# Fitting a nanobody to XisI

The site on the bacterial protein XisI mixes aromatic and aliphatic side chains with acidic loop residues and exposed backbone. A binder must cover the greasy surface while satisfying the polar groups beside it.

Target sequence: MDKLLKYKTLVKEVLASYARQGAVEPDSKEHLETQLLFDDTNLHYQVLRIGWQGIQNTFSVIFHIDIKDGKIWVQRNISDYDIIGDLEAKGIPKEDIVLAFYSPKMRPYTGYAEA

Starting nanobody: QVQLQESGGGLVMTGGSLRLSCAVSGRISSILPIAWFRQAPGKEREFVSGMYVAPGVTYSADSVKDRFTISRDKTKNTVYLQMNSLKPEDTAVYYCAALPVYRSLSSTDPEGYLYWGQGTQVTVSS

The two are predicted to dock like this:
């Protein structure tokens, strides 16, 4: 399987799996939905939580992942789900994962790719 | 996966010093952020001082940065908070906490921290 096609497939699988489990999460709120925004052309992948909790509007990006330069760039994860561990379990090596929410100066200490 | 246990709290007079300890065990990554938070009665939990353990990079709230120093003992997996020149407003329950490496939340926001110790009481009398 082509590396880019493999990585696109795996990222979408992990994010879709999270979104399905979110439908049964114990903290579900009224009038909230989880959306998947997958851009296979520009290689941007998001999970959003959108809606209302009473008079409070919610619009939150839970995950944002990019694929660029042959690597998985994890730009955002505000959940308690270890998405990086699941990507590794599916065979993606650490050198192909960038924890992009750490500054370039801190990335050498993550154990993952710097860029 | 990470377990934290605080110790070292107690009663101290204004101007005194205390050293809090946070014993860290379990699965520890090279960049695991460990931070101290505190909560006074009737107030929200607030950030005090934190450290990225392996690189030794530290960061502190402005209100304490001249008086409190965070450090570690590499041989014991222990993080310390040295508190000098204590004031009555420093009275609180102090917690150590760990931020999982896979979360992209602020390292000064208690909502980002998944693992918490039980807390240790610090009381500064006037």
């Amino acid at each position: 399987m082509d590396k880019l096609l493999k990585y696109k497939t795996l990222v979408k699988e992990v994010l879709a799996s999270y979104a399905r489990q979110g439908a049964v999460e114990p903290d579900s709120k009224e009038h909230l939905e989880t959306q998947l925004l997958f851009d296979d052309t520009n290689l941007h992948y998001q999970v959003l939580r959108i809606g209302w909790q009473g008079i409070q509007n919610t619009f939150s990006v839970i995950f944002h992942i990019d694929i660029k330069d042959g690597k998985i760039w994890v730009q955002r994860n505000i959940s308690d789900y270890d998405i990086i561990g699941d990507l590794e379990a599916k065979g993606i090596p650490k050198e192909d994962i960038v924890l992009a929410f750490y500054s370039p100066k801190m990335r050498p200490y993550t154990g993952y790719a710097e860029a | 996966q990470v377990q934290l246990q605080e110790s070292g709290g107690g009663l101290v007079m204004t101007g005194g010093s205390l050293r809090l300890s946070c014993a860290v065990s379990g699965r520890i990554s090279s960049i695991l952020p460990i931070a101290w938070f505190r909560q006074a009665p009737g107030k929200e939990r607030e950030f005090v001082s934190g450290m990225y353990v392996a690189p030794g990079v530290t960061y502190s709230a402005d209100s304490v940065k001249d008086r409190f120093t965070i450090s570690r003992d590499k041989t014991k997996n222990t993080v310390y908070l040295q508190m000098n020149s204590l004031k009555p407003e420093d009275t609180a329950v102090y917690y150590c906490a760990a931020l999982p490496v896979y979360r992209s939340l602020s390292s000064t926001d208690p909502e980002g921290y998944l693992y918490w110790g039980q807390g240790t009481q610090v009381t500064v009398s006037s």

Structures and outcomes here are computed rather than measured, with each edit's effect deduced from how a prediction model scores the interface. Numbering runs sequentially along each chain, without an antibody scheme. Every round edits the parent, the best design so far; CDR1, CDR2 and CDR3 are its binding loops.

## Round 1: P55V, L105A, L114Q

Problem: How do one CDR2 edit and two CDR3 leucine replacements fare?

Solution: The variant ranks lower, with no reliable pose. In the parent, Pro55 rests on target Tyr109, Leu105 meets target Ile78, and Leu114 grazes target Asp80. No single edit can be blamed.

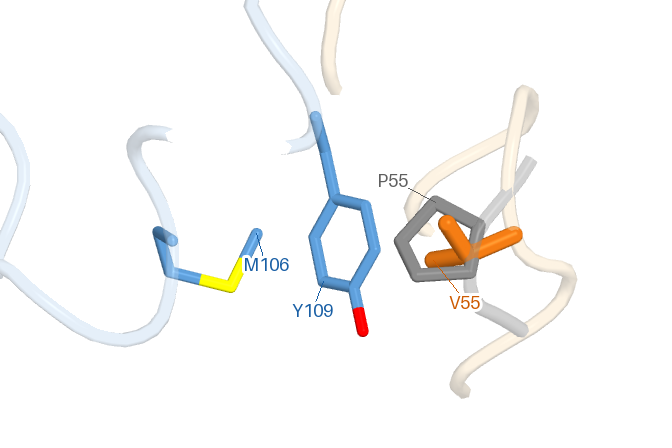
P55V beside target Met106 and Tyr109, with the old side chain gray, the new orange and the target blue. These views use one predicted model apiece and draw its polar contacts as dashes; a bond that most other predictions lack is treated as absent in the text.

## Round 2: I31F, Y102M, L114H

Problem: What happens when CDR1 gains a ring and CDR3 trades one away and gains histidine?

Solution: The result is far inferior by the score, and its placement is uncertain. Binder Ile31 normally touches target Tyr102, Met106, Tyr109 and Thr110, while the binder's own Tyr102 lies against target Tyr81, Asp82 and Ile84. Reshaping either side chain may spoil that fit.

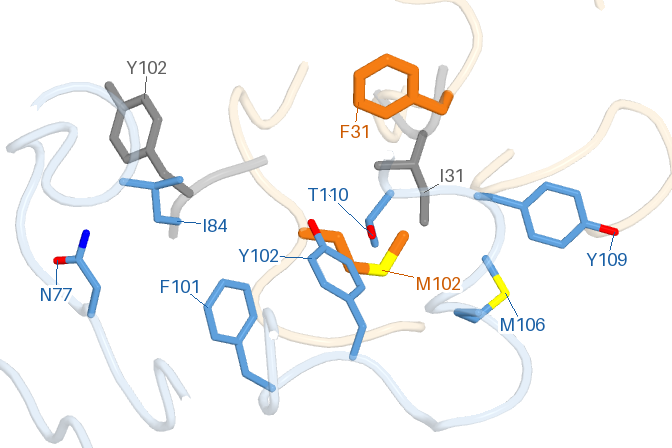
Y102M and I31F, overlaid on the parent's pose, near target Ile84 and Met106.

## Round 3: I31D, Y102F

Problem: What about an acid in CDR1 and one hydroxyl fewer in CDR3?

Solution: This pair ranks lower and docks ambiguously. Phenylalanine keeps the ring, but aspartate puts charge where binder Ile31 meets a largely hydrophobic patch, a plausible though unisolated cost.

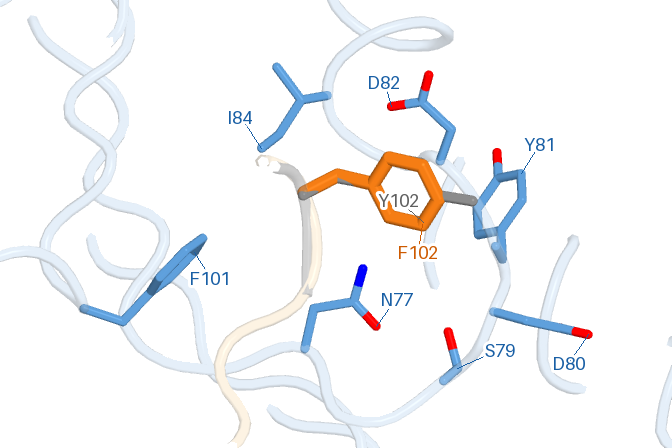
Y102F among target Tyr81, Asp82 and Ile84.

## Round 4: Y52L, P55H, S104Q

Problem: How do two CDR2 replacements combine with a longer polar residue in CDR3?

Solution: They rank far lower, leaving no dependable pose. The edits disturb both regions of the interface: binder Tyr52 and Pro55 cover target Met106 and Tyr109, and binder Ser104 hydrogen-bonds to target Asn77. Glutamine may be too long for that close approach.

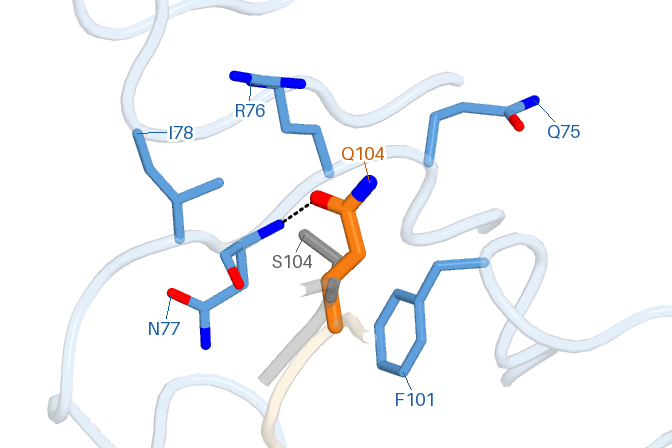
S104Q near target Arg76, Asn77 and Phe101.

## Round 5: R103S, S104G

Problem: What follows from shortening two neighbors in CDR3?

Solution: By the score, the variant is far inferior, and its position is unresolved. Serine probably cannot reach the backbone of target Ile78 and Ser79 as binder Arg103 does, and glycine lacks the hydroxyl Ser104 offers target Asn77.

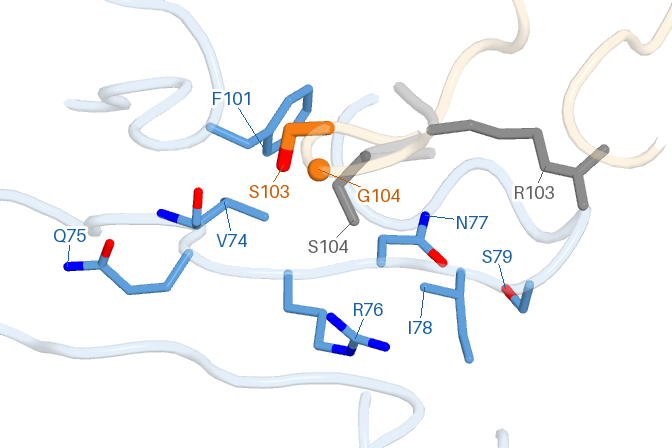
R103S and S104G, overlaid on the parent's pose, near target Asn77, Ile78 and Ser79.

## Round 6: P100S, S104G

Problem: How does the same glycine fare alongside a CDR3 proline replacement?

Solution: It ranks far lower, without a trustworthy pose. Binder Pro100 only brushes target Tyr102, but losing a proline while adding a glycine may leave the loop too flexible.

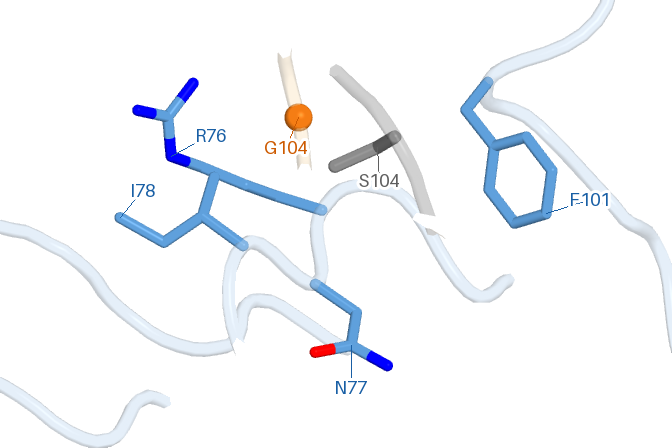
S104G beside target Asn77 and Phe101.

## Round 7: R103K, L105G

Problem: What comes of swapping one CDR3 base for another and removing a nearby side chain?

Solution: The variant ranks higher and becomes the parent. Where Arg103 bonded to target backbone, Lys103 lies along target Ile78 and Ser79 and forms a salt bridge with Asp80. Gly105 gives up leucine's contact with target Ile78. The charge pair may help, though the edits are not separated.

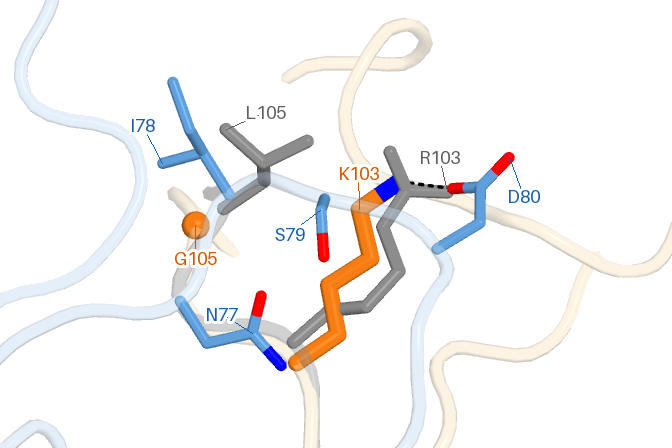
R103K and L105G near target Ile78, Ser79 and Asp80.

## Round 8: P33V, P55V, S104P

Problem: What if CDR1 and CDR2 each lose a proline and CDR3 gains one?

Solution: This design is superior by the score, and all three edits carry forward. Binder Pro104 keeps serine's contact with target Phe101 but loses its hydrogen bonds to Asn77; a stiffer loop may compensate. Binder Val55 leaves target Met106 but stays on Tyr109, joined there by binder Tyr52 and Val57. Binder Val101 shifts from target Tyr102 to Tyr112. Position 33 has no steady contact either way.

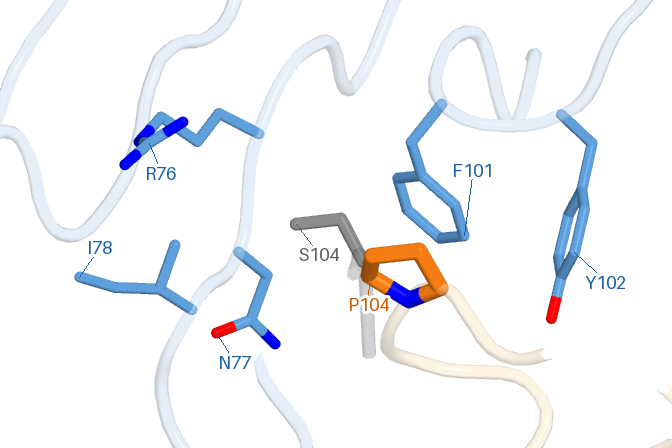
S104P near target Asn77, Phe101 and Tyr102.

## Round 9: R27Y, V101W, Y102D

Problem: How do two new aromatics and an acid fare across CDR1 and CDR3?

Solution: They rank far lower, with no settled pose. Binder Arg27's salt bridge to target Asp82 is no longer possible, and the new aspartate would face target Asp80 and Asp82, inviting repulsion. Tryptophan may also crowd target Tyr112.

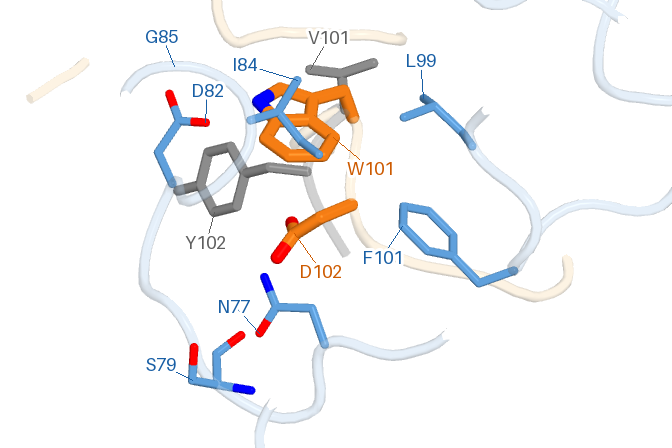
V101W and Y102D, overlaid on the parent's pose, near target Asp82, Ile84 and Phe101.

## Round 10: R27N, P100L

Problem: What about a neutral amide in CDR1 with leucine in CDR3?

Solution: The pair is far inferior by the score and cannot be placed reliably. Asparagine lacks the charge to pair with target Asp82, and losing binder Pro100 may loosen CDR3.

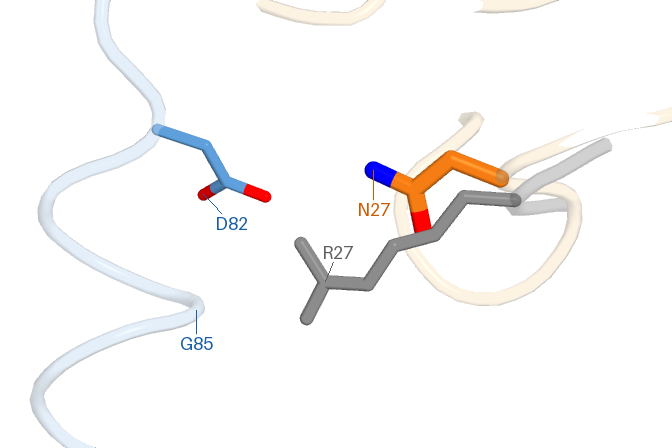
R27N, overlaid on the parent's pose, near target Asp82 and Gly85.

## Round 11: V55W, Y102S

Problem: What if CDR2 gains bulk while CDR3 sheds it?

Solution: The design ranks far lower, its docking uncertain. Serine cannot span target Asp80, Tyr81, Asp82 and Ile84 as binder Tyr102 does, and tryptophan may overfill the space beside target Tyr109.

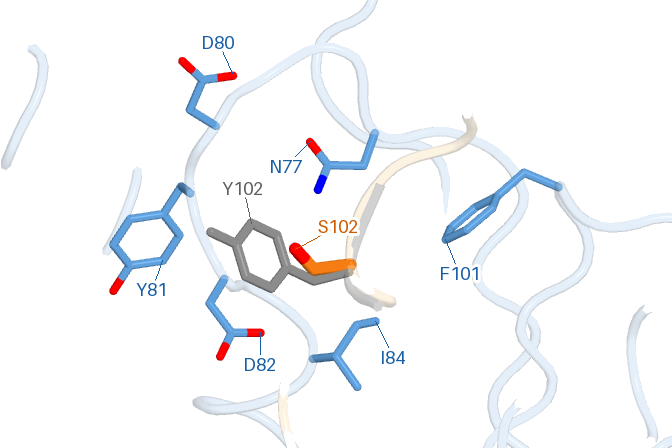
Y102S among target Asp80, Tyr81, Asp82 and Ile84.

## Round 12: K103F, P104A, G105F

Problem: How does a Phe-Ala-Phe stretch serve in CDR3?

Solution: It is far inferior by the score, yielding no credible pose. The charge facing target Asp80 disappears, as does the proline against target Phe101. Binder Gly105, whose backbone bonds to target Tyr102 in this parent, may have little room for a ring.

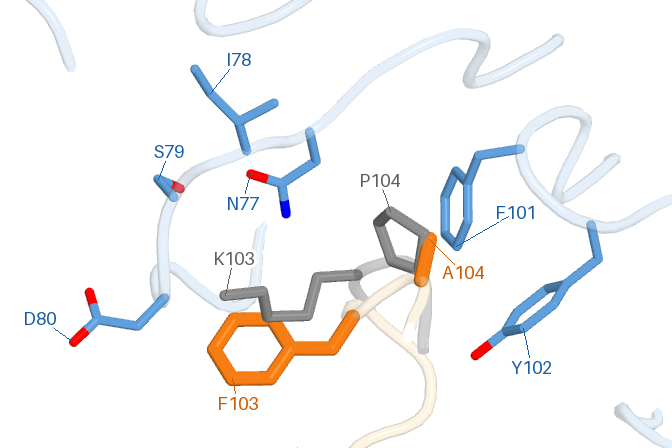
K103F and P104A near target Asp80 and Phe101.

## Round 13: K103R, G112S

Problem: What happens when arginine returns to CDR3, with a serine farther along?

Solution: The variant ranks higher and is the new parent. Like lysine, binder Arg103 pairs with target Asp80, touches Asn77 and bonds through its backbone to target Tyr102, though it leaves Ser79. Binder position 112 makes no steady contact before or after, so the contacts do not explain the gain.

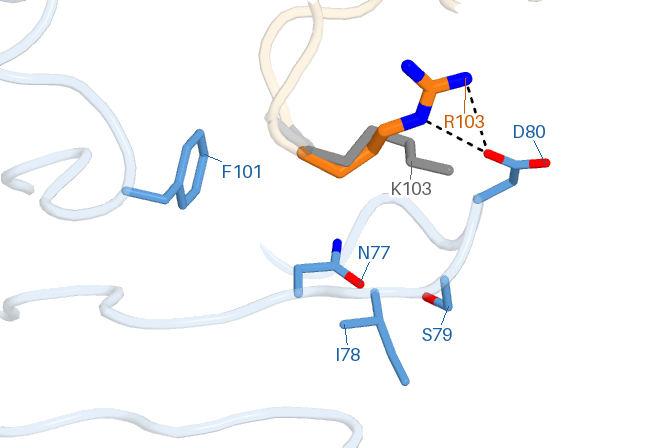
K103R near target Asn77, Ser79 and Asp80.

## Round 14: R27N, A54K

Problem: What follows from removing a positive charge in CDR1 and adding one in CDR2?

Solution: The design ranks lower. Binder Asn27 only grazes target Asp82, losing the salt bridge. Ala54 skimmed target Tyr109, Thr110 and Gly111, whereas Lys54 approaches the like charge of target Lys94. Both changes look electrostatically unfavorable.

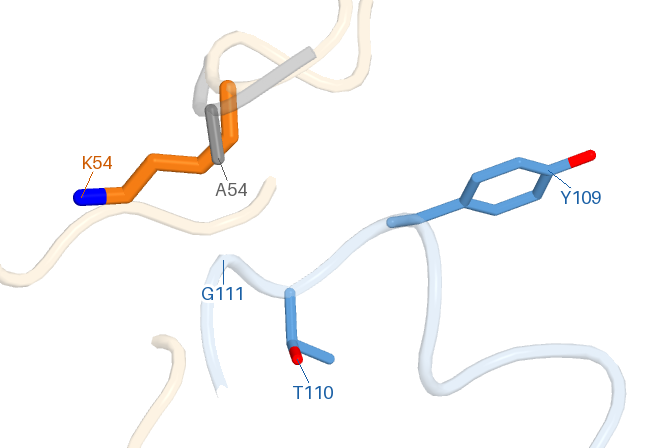
A54K beside target Tyr109, Thr110 and Gly111.

## Round 15: P104S, G105F

Problem: How does Ser-Phe compare with Pro-Gly in CDR3?

Solution: By the score it is far inferior, with no convincing pose. Serine served in earlier parents, so suspicion leans toward phenylalanine crowding the approach to target Tyr102, though neither edit is tested alone.

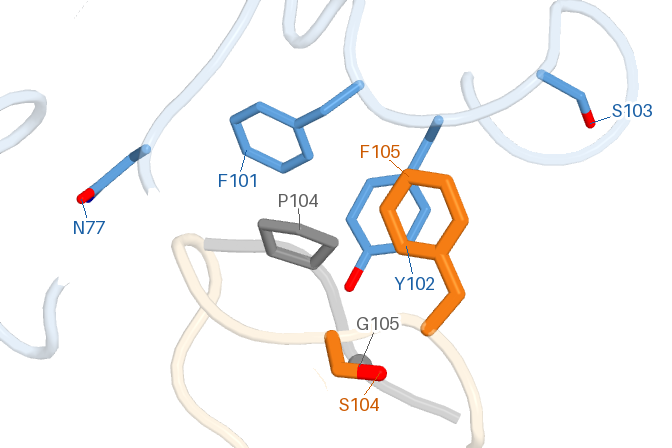
P104S and G105F, overlaid on the parent's pose, near target Phe101 and Tyr102.

## Round 16: P104S, G105V

Problem: And Ser-Val at the same positions?

Solution: This also ranks far lower and docks unreliably. The starting design accommodated Leu105, so any need for glycine probably belongs to the present loop arrangement, where its backbone meets target Tyr102.

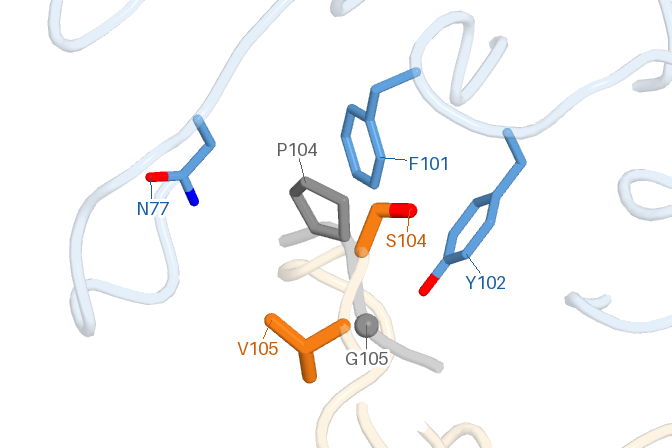
P104S and G105V near target Phe101 and Tyr102.

## Round 17: V55I, P104G

Problem: What about an extra carbon in CDR2 and another glycine in CDR3?

Solution: The variant is far inferior by the score. Binder Ile55 still rests on target Tyr109, but Gly104 merely brushes target Phe101 and Tyr102. Binder Arg103 leaves target Asn77, and the backbone bond to target Tyr102 passes from binder Gly105 to Val101. These shifts suggest that losing proline is the larger cost.

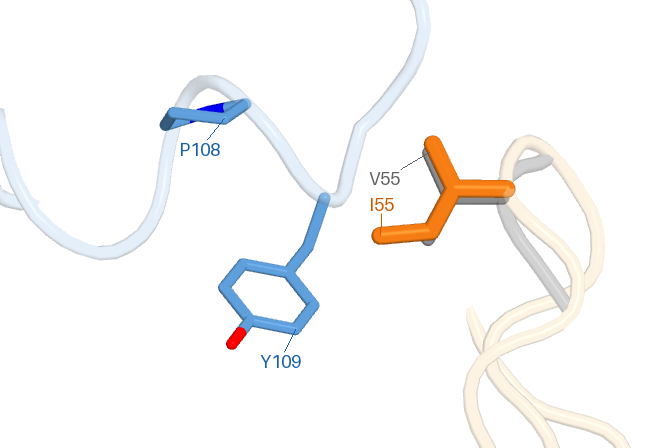
V55I beside target Pro108 and Tyr109.

## Round 18: R27L, Y102R

Problem: What if CDR1 gives up an arginine and CDR3 acquires one?

Solution: The result ranks far lower, with no clear placement. Leucine cannot form a salt bridge with target Asp82. Arginine might suit the nearby acids, but probably replaces tyrosine's packing against target Tyr81 and Ile84 poorly.

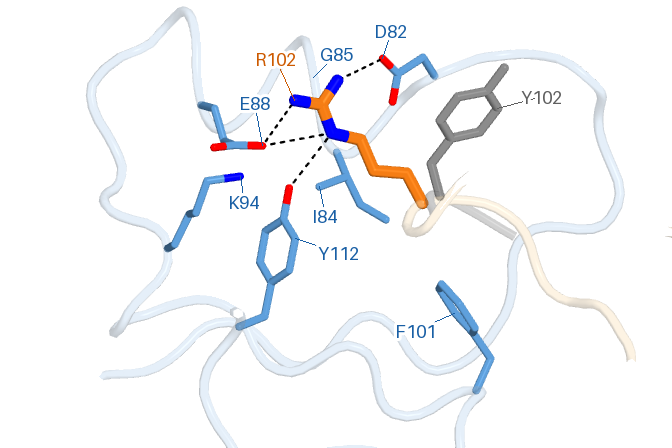
Y102R near target Asp82, Ile84 and Glu88.

## What this target wants

The best design comes from round 13. It carries P33V, P55V, S104P, L105G and G112S, ranks far higher than the start, and has a confidently predicted interface.

Final sequence: QVQLQESGGGLVMTGGSLRLSCAVSGRISSILVIAWFRQAPGKEREFVSGMYVAVGVTYSADSVKDRFTISRDKTKNTVYLQMNSLKPEDTAVYYCAALPVYRPGSSTDPESYLYWGQGTQVTVSS

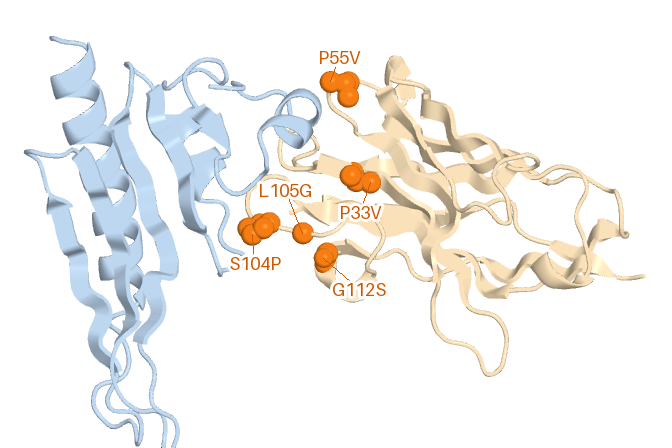
The final complex, with the target pale blue, the binder pale orange and side chains differing from the start as orange spheres.

In CDR3, the predictions favor tyrosine at binder position 102, lying across target Asp80, Tyr81, Asp82 and Ile84 with its backbone bonded to Asn77. They favor a base at 103 facing target Asp80, then Pro104 against target Phe101 and Gly105 bonded to target Tyr102. In CDR1, they favor Arg27 paired with target Asp82.

The hydrophobic patch appears to want nonpolar cover: binder Leu32 on target Tyr102, Met106 and Thr110; binder Tyr52, Val55 and Val57 around target Tyr109; and binder Val101 on target Tyr112.

The predictions disfavor replacing binder Arg27, Pro100 or Tyr102, removing the charge at 103, placing glycine at 104, adding bulk at 105 in the final loop, or putting positive charge near target Lys94. Since every round combines edits, these single-position preferences remain inferences.